Reading a nanobody interface with a DUF2007 protein

A methionine, with its long and flexible nonpolar side chain, sits between acidic residues near the start of a helix in our target, a bacterial DUF2007 domain-containing protein. That helix and a second one later in the chain make up most of the site considered here.

Target sequence: MRKGSRERWVLLYSAADAMEGNIVLNLLREAGVHAMPRPQGHIYVQWTSPVDILVPQEEMERAQQVLNEAKEAAEPKEGDNGHYGE

Starting nanobody: QVQLVESGGGPVEAGGSLRLSCAASGRTSDIANMAWFRQAPGKEREFLSVLFWKFGLASIADSVKGRFTMSRDPAKITVYLQMNGLKPEDTAVYYCAATANYYLPSFSSAADYDDWGQGTQVTVSS

Every structure is a model, and whether a substitution strengthens, weakens or preserves binding is decided by computation, not by measurement. Residues are numbered sequentially along each chain, without an antibody numbering scheme. Each design is built on and compared with the template, meaning the best binder so far. The first template is the starting nanobody, which the model cannot place on the target with confidence.

1. Together, F52->L in the binder's CDR2 and Y103->H in its CDR3 are predicted to be detrimental to binding. Each replaces a large aromatic side chain with a smaller one. Neither template nor variant has a reliable pose, so contacts cannot explain the result, and the paired substitutions cannot be judged separately.

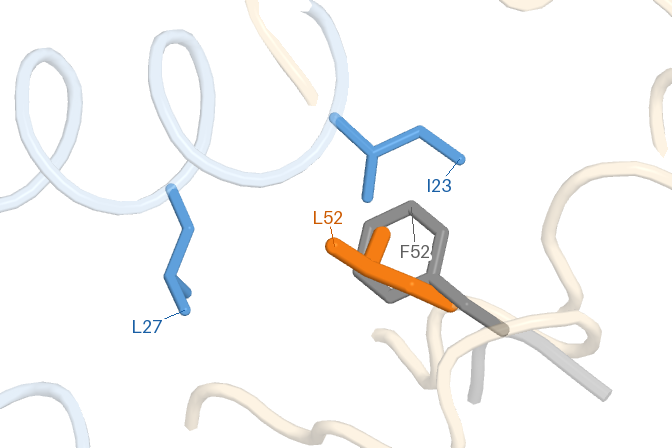
F52->L near target I23 and L27, with the old side chain gray, the new one orange and target residues blue, as in all the close-ups. The close-ups each come from a single predicted structure, whose polar contacts are dashed; a bond that most other predictions lack is treated as absent in the text.

2. Once A58->V is made in CDR2, the binder is expected to grip the target more loosely than the template does. Valine adds branched bulk right beside the backbone. The placement remains uncertain, however, so we cannot point to any clash.

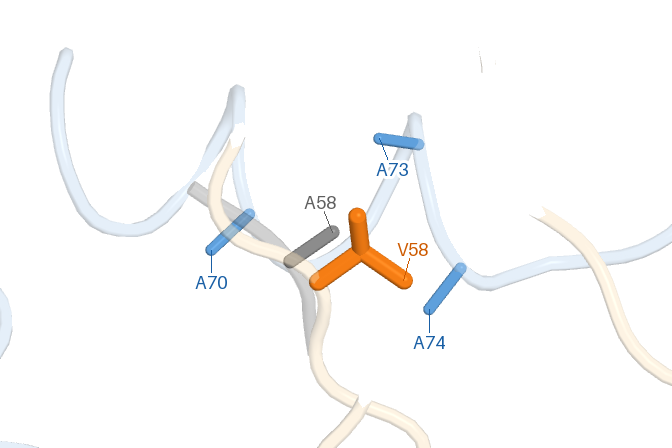
A58->V with target A70, A73 and A74.

3. With F52->V in CDR2 and S108->Y in CDR3, predicted affinity is lower than the template's. One position loses a ring and the other gains one, but there is still no trustworthy pose to say which matters. The starting nanobody remains the template.

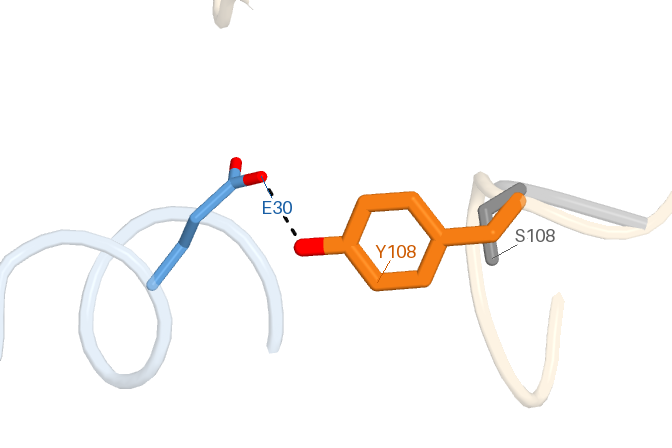
S108->Y near target E30, with the old binder laid onto the new pose.

4. The CDR2 substitution G56->K is predicted to be highly beneficial, and this design becomes the template. The model now settles on a pose, in which the binder's K56 only grazes target A70, K71 and A74. Such light contact hardly accounts for so large a gain. Replacing glycine may restrict the loop's flexibility, and a positive charge may suit this acidic site, but both explanations are inferences.

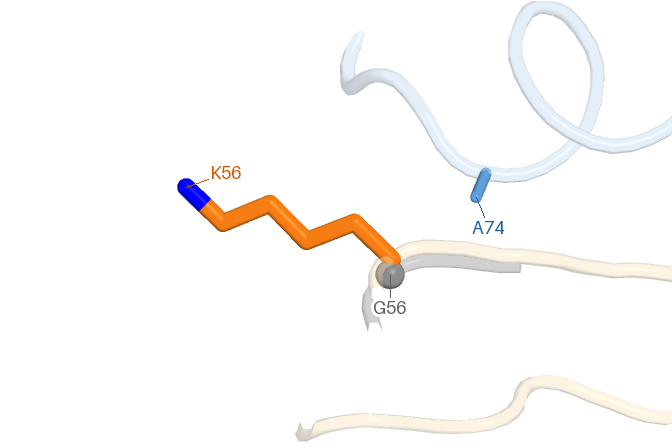
G56->K beside target A74.

5. With D30->S in CDR1 and F55->Y in CDR2, the binder should grip more tightly than the template, according to the model, and both are carried forward. Binder position 30 makes no lasting target contact in either form. F55 lies against target M19, E20 and I23. Tyrosine keeps that packing, extends it to target D17 and hydrogen-bonds to D17 as well. A ring with a polar tip suits a spot where nonpolar surface meets a carboxylate, although the serine may share the credit.

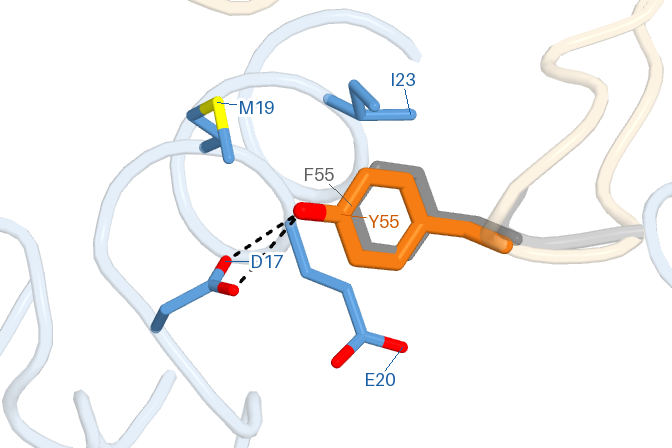
F55->Y among target D17, M19, E20 and I23.

6. For L57->V in CDR2, computed affinity is far lower than the template's. The binder's leucine rests on target A70 and K71, whereas valine touches L27 and A70 and loses K71. Both side chains are hydrophobic, so the likely issue is shape: valine is shorter and branches earlier, and may fill the space between the target's helices less well. L57 stays.

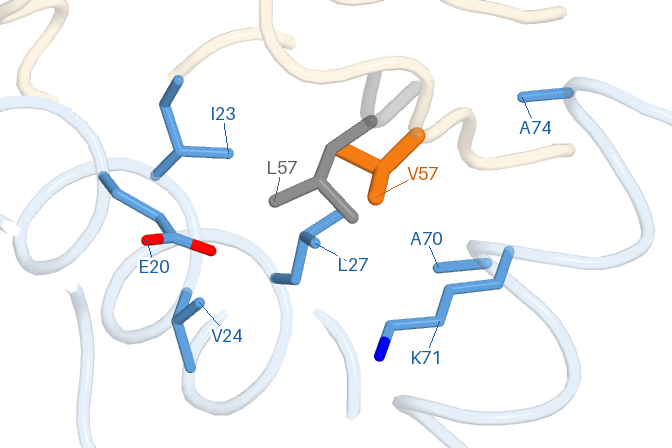
L57->V with target E20, I23, V24, L27, A70, K71 and A74.

7. For binding to the target, S108->R in CDR3 is predicted to be neutral. Arginine could in principle pair with target E30, but here it only brushes that residue, just as serine does. The template is unchanged.

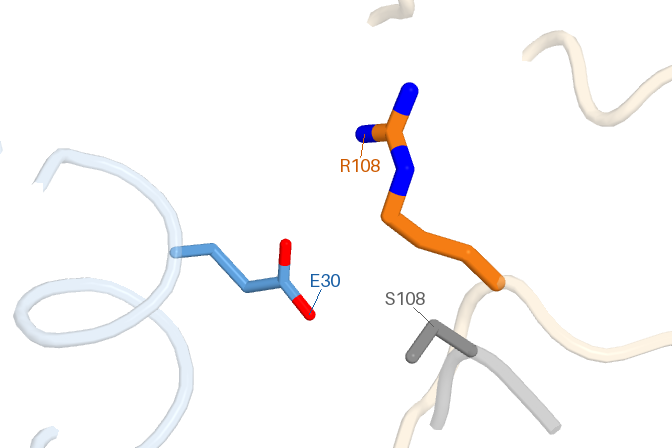
S108->R near target E30.

8. Once F52->L is made on its own, the modelled grip is far looser than the template's. The binder's F52 covers target I23 and L27, two nonpolar side chains a helical turn apart. With leucine, the complex no longer has a dependable pose. This suggests that the patch needs the breadth of an aromatic ring, which also fits designs 1 and 3, though neither isolates the position.

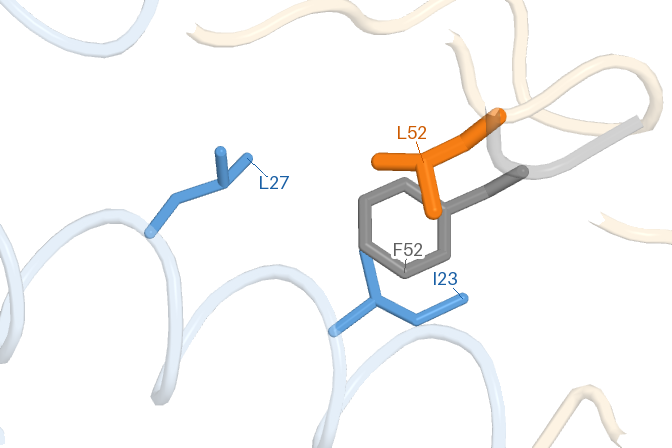
F52->L beside target I23 and L27.

9. Combining Y55->M and A58->F in CDR2 gives a predicted affinity far below the template's. In the template, Y55 provides its ring packing and the hydrogen bond to target D17. A58 makes a backbone-to-backbone hydrogen bond with target A70 and nestles against A73 and A74. The variant cannot be placed reliably. Methionine lacks the ring and hydroxyl, and phenylalanine may be too bulky for so close an approach, as valine may be in design 2. Either substitution, or both, could be responsible.

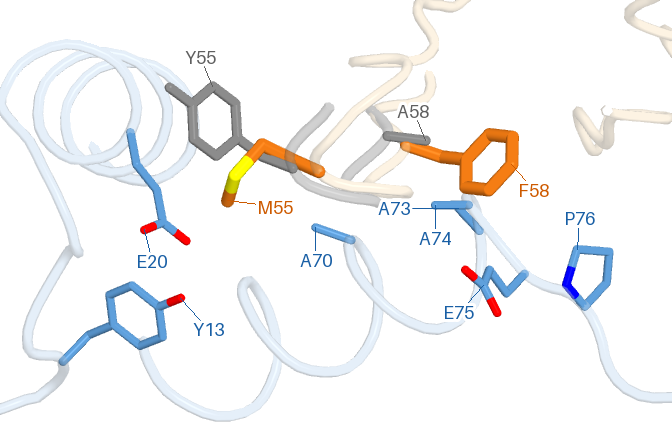
Y55->M and A58->F, with the variant laid onto the earlier design's pose near target Y13, E20, A70 and A73 to P76.

10. The predicted effect of F107->W in CDR3 is neutral. Both rings lie against target N26, L27 and E30. The position apparently has room for a larger aromatic side chain but gains no new partner from it, and the template keeps F107.

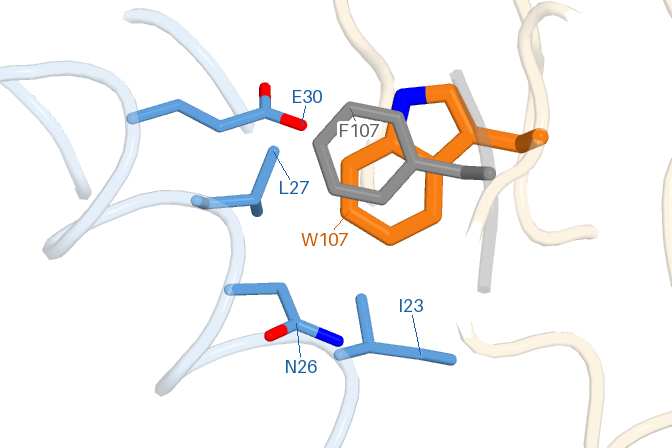
F107->W with target I23, N26, L27 and E30.

11. With A111->D in CDR3, the binder is expected to hold the target about as tightly as the template does. Neither residue is in steady contact with the target, which may be why the added negative charge is tolerated. Elsewhere, binder L57 picks up contact with target L27, without a clear benefit. The substitution is not kept.

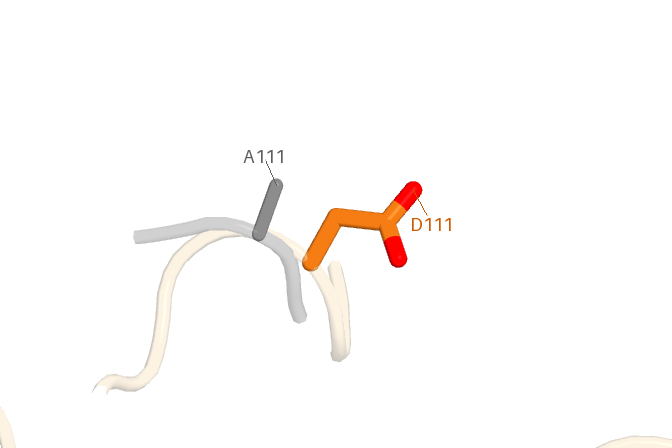
A111->D, with no target residue close enough to be drawn.

12. For N33->S in CDR1, predicted affinity is higher, and this design becomes the template. Neither asparagine nor serine keeps a contact with the target. Binder L57 again gains packing on target L27, but the same contact appears in design 11 without an improvement, so the contacts do not explain this result. An indirect effect on the neighboring loops is possible.

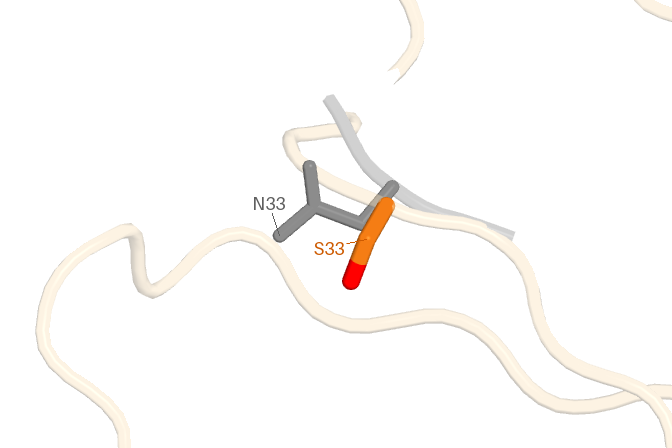
N33->S, with no target residue near enough to show.

13. On the new template, S108->R is predicted to be neutral for binding. This time the binder's arginine packs against target E30 and forms a salt bridge with it, where serine makes only glancing contact. The cost of stripping water from two charges and immobilizing a long side chain may cancel their attraction. An extra contact need not mean a better design, and S108 stays.

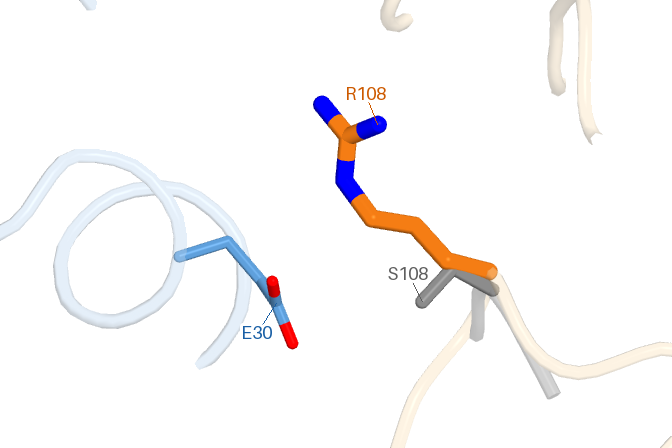
S108->R beside target E30.

14. Once Y102->D is made in CDR3, the computed grip is looser than the template's. The binder's tyrosine packs on target M19 and I23, and its backbone hydrogen-bonds to N22. Aspartate retains only the M19 contact. A short, charged side chain is probably a poor cover for this nonpolar surface, particularly with target D17 and E20 nearby, so Y102 is retained.

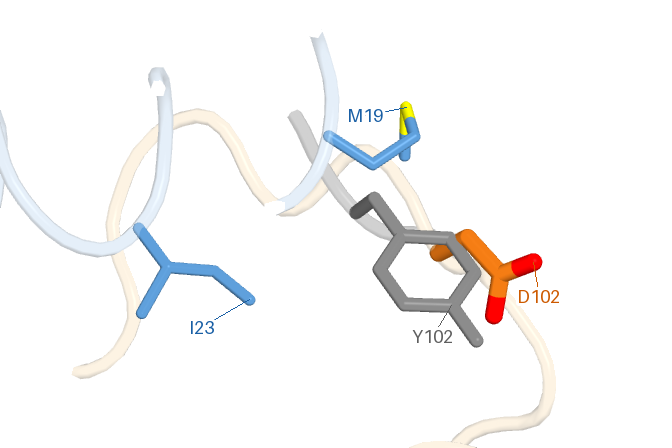
Y102->D with target M19 and I23.

15. With F52->W in CDR2, modelled affinity is similar to the template's. In this template the binder's F52 packs on target I23, while tryptophan reaches both I23 and L27. Set beside design 8, this suggests that an aromatic ring matters here but that enlarging it adds little. F52 remains.

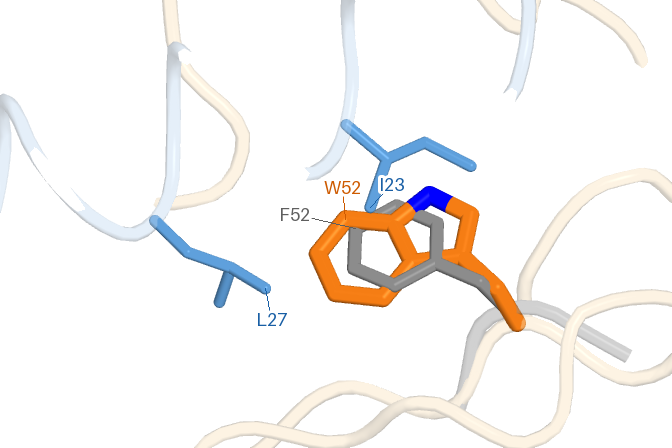
F52->W against target I23 and L27.

16. The CDR2 substitution K56->N is predicted to be detrimental. By this stage the binder's K56 forms a salt bridge with target E75, in the loop following the second helix. Asparagine still packs on E75 and hydrogen-bonds to it, but carries no charge. Charge pairing therefore seems to help here, although it brings no clear gain at position 108. K56 is kept.

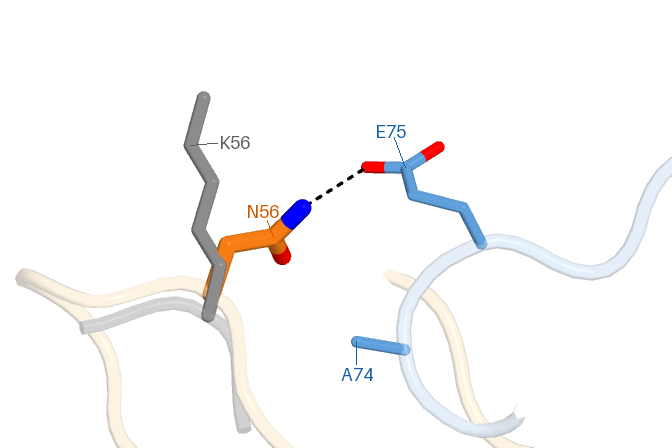
K56->N near target A74 and E75.

The best design overall is design 12, which carries D30->S, N33->S, F55->Y and G56->K. It is predicted to bind far better than the starting nanobody, with moderate confidence in the modelled interface.

Final nanobody: QVQLVESGGGPVEAGGSLRLSCAASGRTSSIASMAWFRQAPGKEREFLSVLFWKYKLASIADSVKGRFTMSRDPAKITVYLQMNGLKPEDTAVYYCAATANYYLPSFSSAADYDDWGQGTQVTVSS

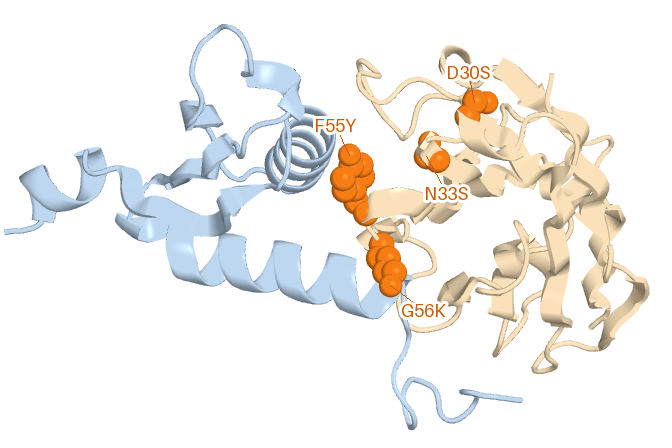
The whole final complex, with the target pale blue, the binder pale orange and the side chains that differ from the start shown as orange spheres.

The predictions favor a binder that covers the nonpolar stripe of target M19, I23 and L27 with aromatic rings. That means phenylalanine or tryptophan at binder positions 52 and 107, tyrosine at 102, and tyrosine at 55, where it can also hydrogen-bond to target D17. Along the second helix and the loop beyond it, they favor leucine at binder position 57, a small alanine at 58 with its backbone bonded to target A70, and lysine at 56 facing target E75. Serine at binder position 33 is preferred for reasons the contacts leave open, and serine at 30 is supported only in combination with Y55.

Other modelled contacts complete the interface without having been tested individually. Binder Y103 packs on target M19 and N22, while binder L104 and S106 hydrogen-bond to target N26 and E30, respectively. Binder L51, I60 and S71 rest on target A74, A73 and P76, and binder K65 pairs with target E69.

The predictions argue against trading the binder's ring at 52 for a smaller aliphatic side chain, shortening L57, adding bulk at 58, placing an acid at 102 or removing the charge at 56. Larger rings at 52 or 107, arginine at 108 and aspartate at 111 are tolerated but bring no clear predicted gain.